# Designing an antibody Fv against a HicB-like antitoxin

The target is a HicB-like antitoxin domain-containing protein from Bacteria candidate phyla: MPVKRTYVILSYFAVFDPIPTGGYNVTFPDFPGCVTFGRNFEDAKKKAKEVLGLWLEELRLTKEQIPQGSRRPIIDEVQVLVSQR

The starting Fv, numbered sequentially along each chain: VH: EVQLQESGPSLVKPSQTLSLTCSVTGDSISVGIWSWIRKFPGNKLEYMGYISMRGNPYYHPSLKSRISITRDTSKNQYYLQLNSVTTEDTATYYCASNGFDVWGAGTTVTVSS VL: DIVLTQSPATLSVTPGDSVSLSCRASQSVDDYLHWYQQKSHESPRLLIKYADELESGIPSRFSGSGSGTDFTLSINSVETEDFGMYFCQQGYDLPFTFGGGTKLEIK

The two are predicted to dock like this:
Amino acid sequence: MPVKRTYVILSYFAVFDPIPTGGYNVTFPDFPGCVTFGRNFEDAKKKAKEVLGLWLEELRLTKEQIPQGSRRPIIDEVQVLVSQR
Amino acid sequence: EVQLQESGPSLVKPSQTLSLTCSVTGDSISVGIWSWIRKFPGNKLEYMGYISMRGNPYYHPSLKSRISITRDTSKNQYYLQLNSVTTEDTATYYCASNGFDVWGAGTTVTVSS
Amino acid sequence: DIVLTQSPATLSVTPGDSVSLSCRASQSVDDYLHWYQQKSHESPRLLIKYADELESGIPSRFSGSGSGTDFTLSINSVETEDFGMYFCQQGYDLPFTFGGGTKLEIK
């Protein structure tokens, strides 16, 4: 029987920033400069997977280290007092 | 539909610089790897190099002293420069998308006095 | 550089015959081996990717097999539009390299 190709699943966080004209800009904290855009959230998710897959393939070809996934990032609100004088 | 088209001179004199443009429609060159490949007389294919979405070029080691691959994402174009050409650089030059599933039509460049 | 050796250099057949084209790599390329067809005055056309994955729009009479160093492109019942050059290419390591090609021609 021929040996089938095996795959591994790598997981990384993506940030989906809505833009005023509709859609989302996508960035990846572990991959500075890896960016894309989707017309809506479903399109942005598809393009995020595509662009990250291509980024990882280039890292393989150039023999660069693939970053370990982010530890669990914490997103929270910080409130500050400012003078209105 | 993704389309690639090469443009540039068909005749270049020895010692000059060969400059080609690949114009891309139907997809953005800001994603993936965008390549130059050439085919010599006699059907030999040579991978020349790429410019990637990270803005980094890769060059075939035999060419790295005289090749430059750059891009302009605002025009959706990427470029080949090959310095100090000789008659051995006579070939058909192709641009190709990541995975080589889409190729340009090719442009034949003759290096001759 | 990884050298790809294609054999035979020329394969003469009659339409309807079934044929196999060989590509051998100088070292393992896992399954990063791709096949292209190039007819006269045309650009290369991707047929098979990753050794055995048929590219969308390519007729099912084309198939690929192999892994590591030995790869085969098979054409079941050759049609007249299939005549031309066939190249293998490895995408395992830079620089990417191509085989020397097999010319499929009419008997």

All structures here are computed, and every verdict on whether binding rises, falls or holds is a prediction rather than a measurement.

1. Q: What does VH V31T do in CDR-H1?

A: Predicted affinity is essentially unchanged. Threonine has nearly the shape of valine, with a hydroxyl replacing a methyl, and it rests against target V51 just as valine does. The starting design remains the baseline.

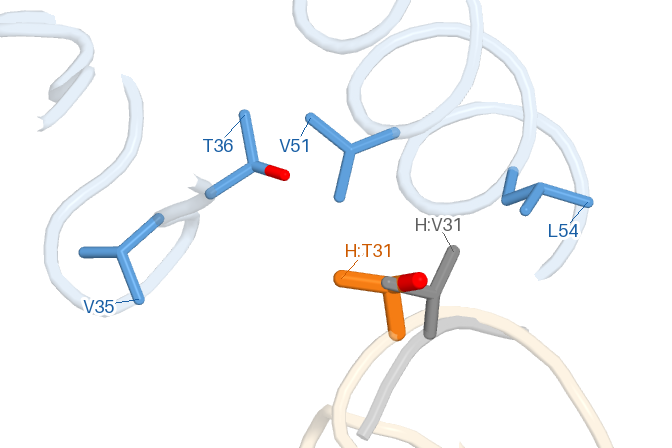
VH V31T near target V35, T36, V51 and L54, with the old side chain in gray, the new one in orange and target residues in blue. These views use one predicted model apiece and draw its polar contacts as dashes; the text counts only contacts that most of the models share.

2. Q: How does VL Y50E, in CDR-L2, compare?

A: It scores level with the baseline and is not kept. Tyrosine packs against target R5, whereas glutamate hydrogen-bonds to target Y7. Nearby, VL D31 gains a salt bridge to target K4, and VL Y32 packs and hydrogen-bonds with target R5, but VL E53 loses its salt bridge to that arginine. The gains and losses appear to cancel.

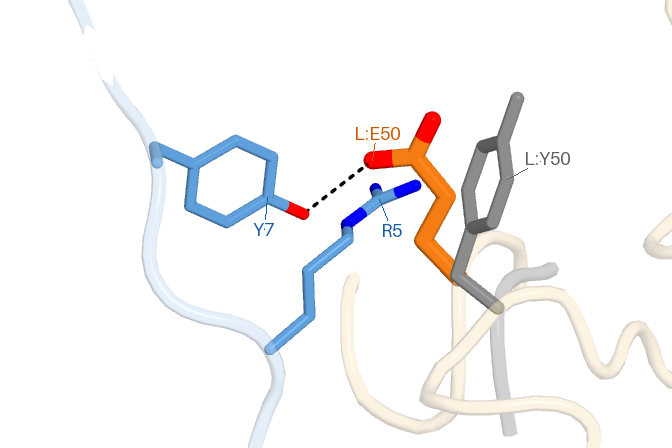
VL Y50E with target R5 and Y7.

3. Q: What happens with VH G99F in CDR-H3?

A: Predicted affinity increases, and this variant becomes the baseline. Glycine has no lasting contact with the target, while phenylalanine lies against target L54 and E57 on a helix. Covering the leucine and the nonpolar stem of the glutamate plausibly outweighs what is lost: VH I33 leaves target E58, and VL E53 gives up its salt bridge to target R5.

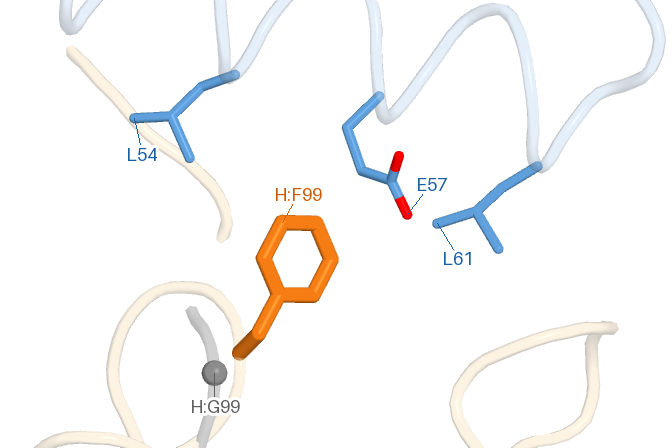
VH G99F with target L54, E57 and L61.

4. Q: What does VH V31T do with VH F99 in place?

A: Again the prediction hardly moves, so the baseline stands. Threonine keeps the contact with target V51 and now also reaches target T36 on a strand, but the added touch brings no clear benefit.

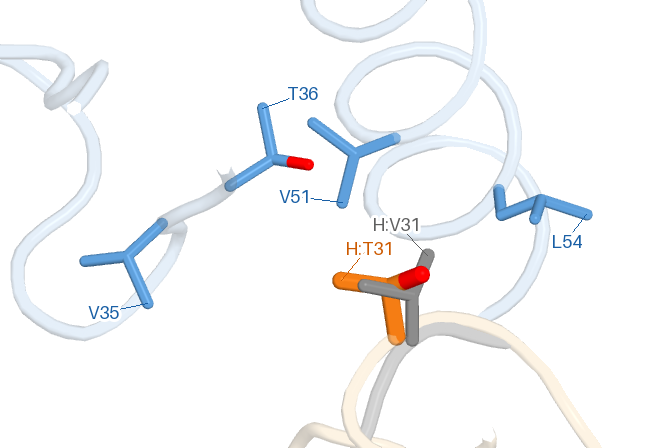
VH V31T with target V35, T36, V51 and L54.

5. Q: How does VH V31T/M53L/P57Q fare together with VL E55M?

A: The combination comes out ahead in the prediction, and all four substitutions enter the baseline. VH T31 sits against target T36 and V51. In CDR-H2, VH M53 spanned target L54 and W55; the shorter, branched leucine keeps only W55, while VH I33 picks up target L54. Neither VH 57 in CDR-H2 nor VL 55 in CDR-L2 has a stable target contact before or after. Hydrophobic repacking may explain the gain, but no single substitution can be credited, and VH V31T alone was neutral.

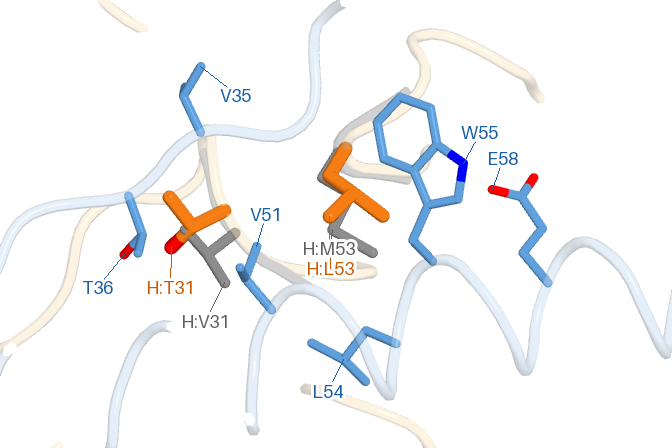
VH M53L and V31T with target V35, T36, V51, L54, W55 and E58.

6. Q: What about VH G32S/S52L combined with VL G91K/Y92Q?

A: The variant scores far below the baseline and is dropped. In CDR-H2, VH S52 hydrogen-bonds to target E58, but leucine can only pack against it. VH Y50 also loses its hydrogen bond and packing with that glutamate, although the VH L53 backbone gains a bond to it. VH 32 in CDR-H1 only grazes target L54 either way, and VL 91 and 92 in CDR-L3 retain their backbone hydrogen bonds to target R60. Trading hydroxyl partners for a nonpolar neighbor beside a carboxylate is a likely cost, though the substitutions are not tested separately.

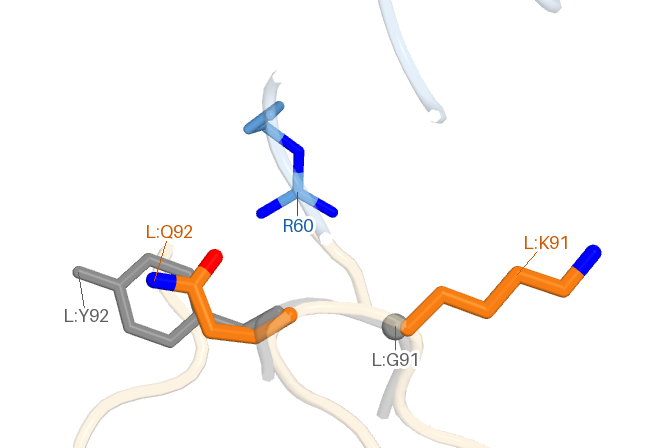
VL G91K and Y92Q with target R60.

7. Q: Where does VH S28D/I33V/D101P with VL M55E land?

A: It lands about even in the prediction, leaving the baseline as it is. In CDR-H1, the smaller valine at VH 33 still packs against target L54. VH 28 in CDR-H1, VH 101 in CDR-H3 and VL 55 form no persistent target contacts with either residue. Restoring the VL glutamate has no evident cost in this combination.

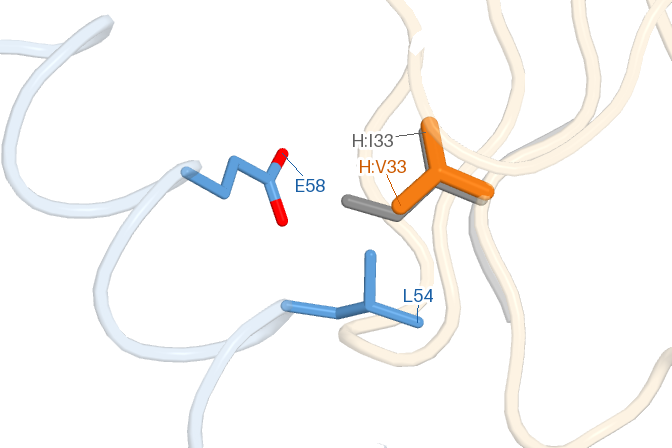
VH I33V with target L54 and E58.

8. Q: What is the effect of VL D30Y in CDR-L1?

A: Predicted affinity holds steady, and the substitution is not adopted. Aspartate has no regular partner on the target, while tyrosine reaches target V3. A contact so near the target's N-terminus may be too peripheral to matter.

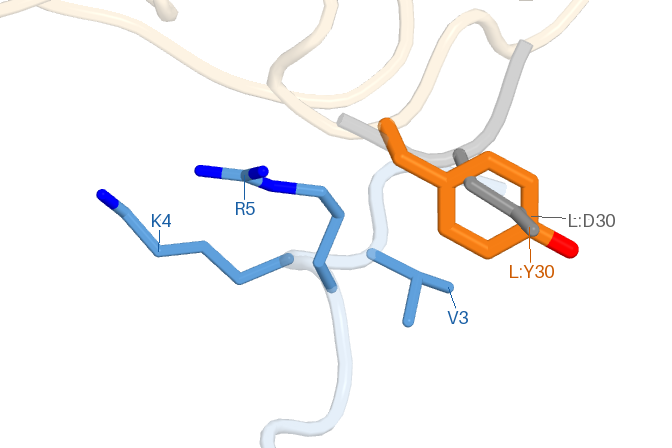
VL D30Y with target V3, K4 and R5.

9. Q: How does VH S30A, in CDR-H1, perform?

A: It scores alongside the baseline, which stays. Neither serine nor alanine engages the target consistently, so removing the hydroxyl takes away no interface bond.

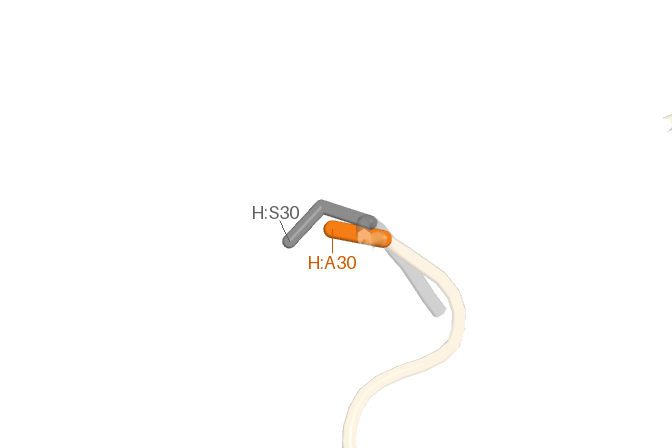
VH S30A, with no target residue close enough to draw.

10. Q: What follows from VH R54V in CDR-H2?

A: This substitution is expected to reduce affinity and is set aside. Arginine packs against target W55 and E58 and forms salt bridges with target E58 and E64. Valine touches target G33 and W55 but offers the acidic residues no countercharge. VH S52 also loses its hydrogen bond to target E58, and renewed packing there by VH I33 apparently cannot compensate.

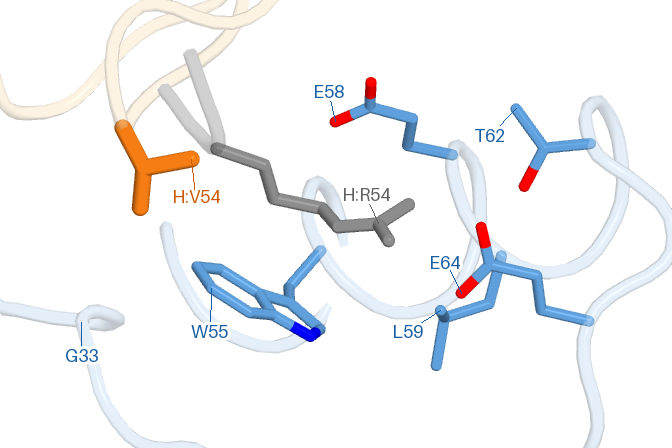
VH R54V with target G33, W55, E58, L59, T62 and E64.

11. Q: And VH R54W at the same position?

A: Predicted affinity decreases sharply, so arginine stays. Tryptophan preserves the packing on target W55 and E58 and even hydrogen-bonds to E58, yet the salt bridges are gone, and VH T31 slips off target T36. Both replacements remove the positive charge, suggesting that packing alone is not enough here. The contacts do not fully explain why tryptophan costs more than valine.

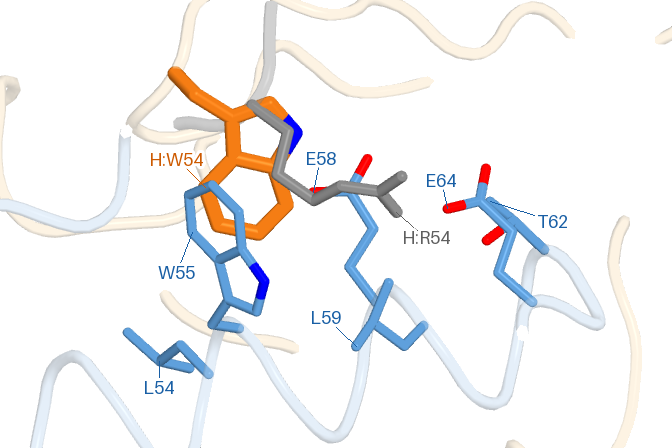
VH R54W with target L54, W55, E58, L59, T62 and E64.

12. Q: What does VH S28D do on its own?

A: It is expected to leave affinity much the same, and the baseline is unchanged. This CDR-H1 position holds no contact with the target as serine or aspartate, so the new charge finds no partner there.

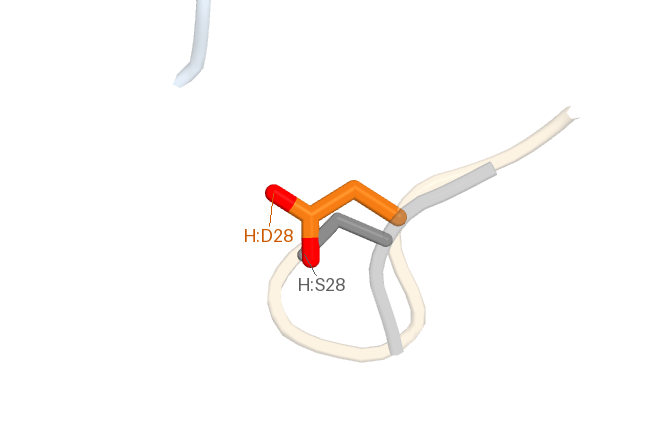
VH S28D, with no target residue close enough to draw.

13. Q: How does VH G32F/S52P/R54V behave with VL G91Y?

A: It comes out far behind in the prediction and is discarded. The modelled complex is too uncertain to assign new contacts. In the baseline, VH G32 brushes target L54, VH S52 and R54 bond to target E58, and the VL G91 backbone bonds to target R60. The variant removes the hydroxyl and charge facing E58 and puts aromatic rings in place of glycines. VH R54V is already unfavorable alone, but the share of each substitution is unknown.

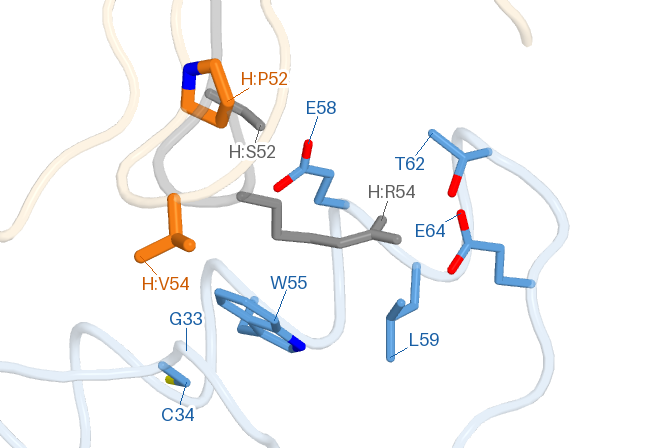
VH R54V and S52P with target G33, C34, W55, E58, L59, T62 and E64.

14. Q: What comes of VL Y32R/D52E/G91N/D93Q, spread across the VL CDRs?

A: The prediction shows no real difference, and the baseline is retained. VL Y32 packs and hydrogen-bonds with target R60. Arginine keeps the packing and adds a salt bridge to target E57, but places its positive charge beside that of R60. VL Q93 loses the aspartate's salt bridge to target K63 and only skims target L61. VL N91 preserves the backbone bond to target R60, and VL 52 goes from no lasting contact to grazing target K4. The electrostatic changes may offset each other.

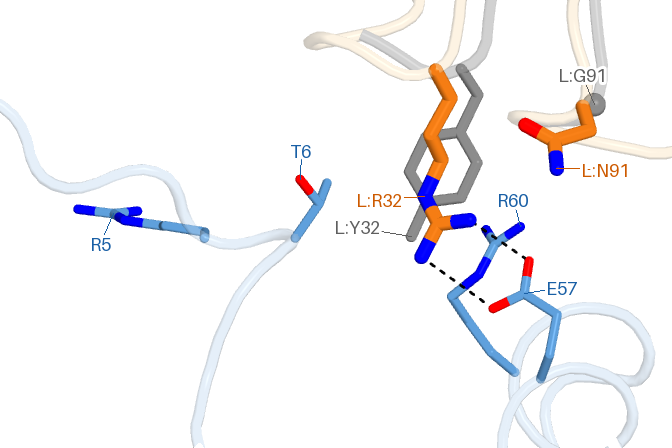
VL Y32R and G91N with target R5, T6, E57 and R60.

15. Q: What does VH F100L change in CDR-H3?

A: Predicted affinity stays about where it is, and the substitution is not carried forward. Unlike its neighbor VH F99, this position has no sustained target contact with either hydrophobic side chain.

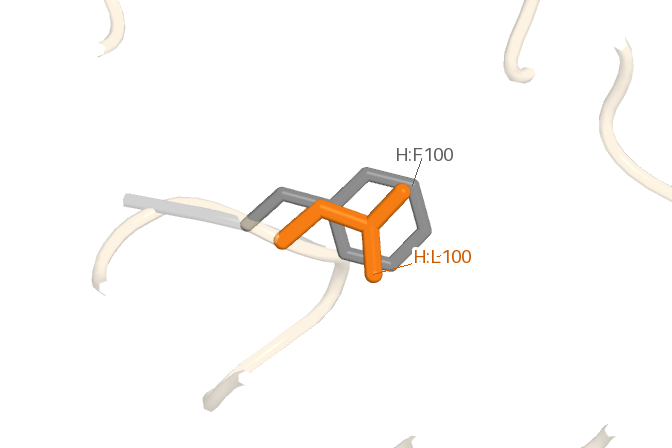
VH F100L, with no target residue close enough to draw.

16. Q: How does VH D101T, also in CDR-H3, compare?

A: It scores on a par with the baseline and does not replace it. Neither aspartate nor threonine settles against the target, so the charge appears dispensable for the modelled interface.

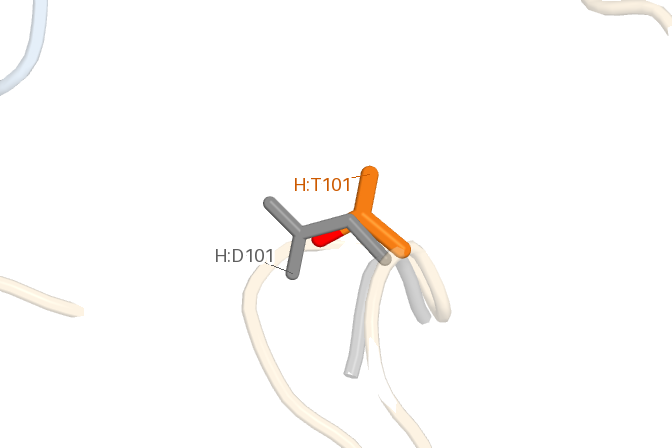
VH D101T, with no target residue close enough to draw.

The best design overall is variant 5, carrying VH V31T/M53L/P57Q/G99F and VL E55M. It scores above the starting design, and its interface is predicted with moderate confidence.

Its sequence: VH: EVQLQESGPSLVKPSQTLSLTCSVTGDSISTGIWSWIRKFPGNKLEYMGYISLRGNQYYHPSLKSRISITRDTSKNQYYLQLNSVTTEDTATYYCASNFFDVWGAGTTVTVSS VL: DIVLTQSPATLSVTPGDSVSLSCRASQSVDDYLHWYQQKSHESPRLLIKYADELMSGIPSRFSGSGSGTDFTLSINSVETEDFGMYFCQQGYDLPFTFGGGTKLEIK

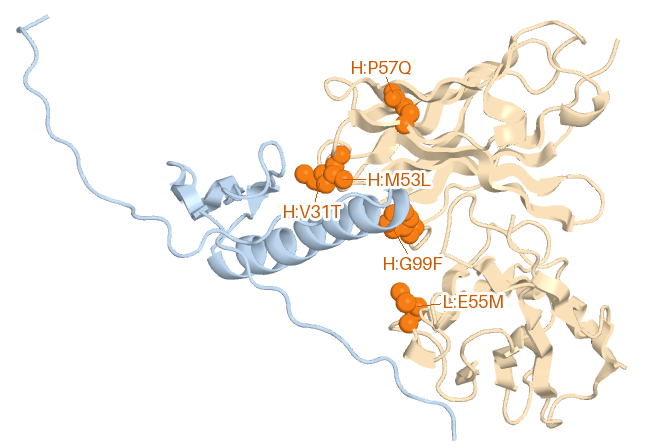
The whole final complex, with the target in pale blue, the binder in pale orange and side chains that differ from the start as orange spheres.

For this target, the predictions favor hydrophobic cover along the helix bearing L54, W55 and L61. The clearest single gain is the aromatic ring of VH F99, which meets target L54, E57 and L61 in the final model. VH I33 and N98 also lie against target L54, VH L53 against W55, and VL L94 and F96 against L61. Valine or threonine suits VH 31, beside target V51.

Target E58 and E64 appear to want polar partners: a long, positive arginine at VH 54, with hydroxyls from VH S52 and Y50 directed at E58. On the VL side, the backbone at 91 and 92 holds target R60, helped by VL Y32, while VL D31 and D93 pair with target R5 and K63. That side tolerates some rearrangement, and the tested substitutions at VH 28, 30, 100 and 101 make little difference.

The predictions argue most directly against replacing VH R54 with an uncharged, hydrophobic residue. They also caution against combinations that remove the VH S52 hydroxyl while enlarging the glycines at VH 32 and VL 91.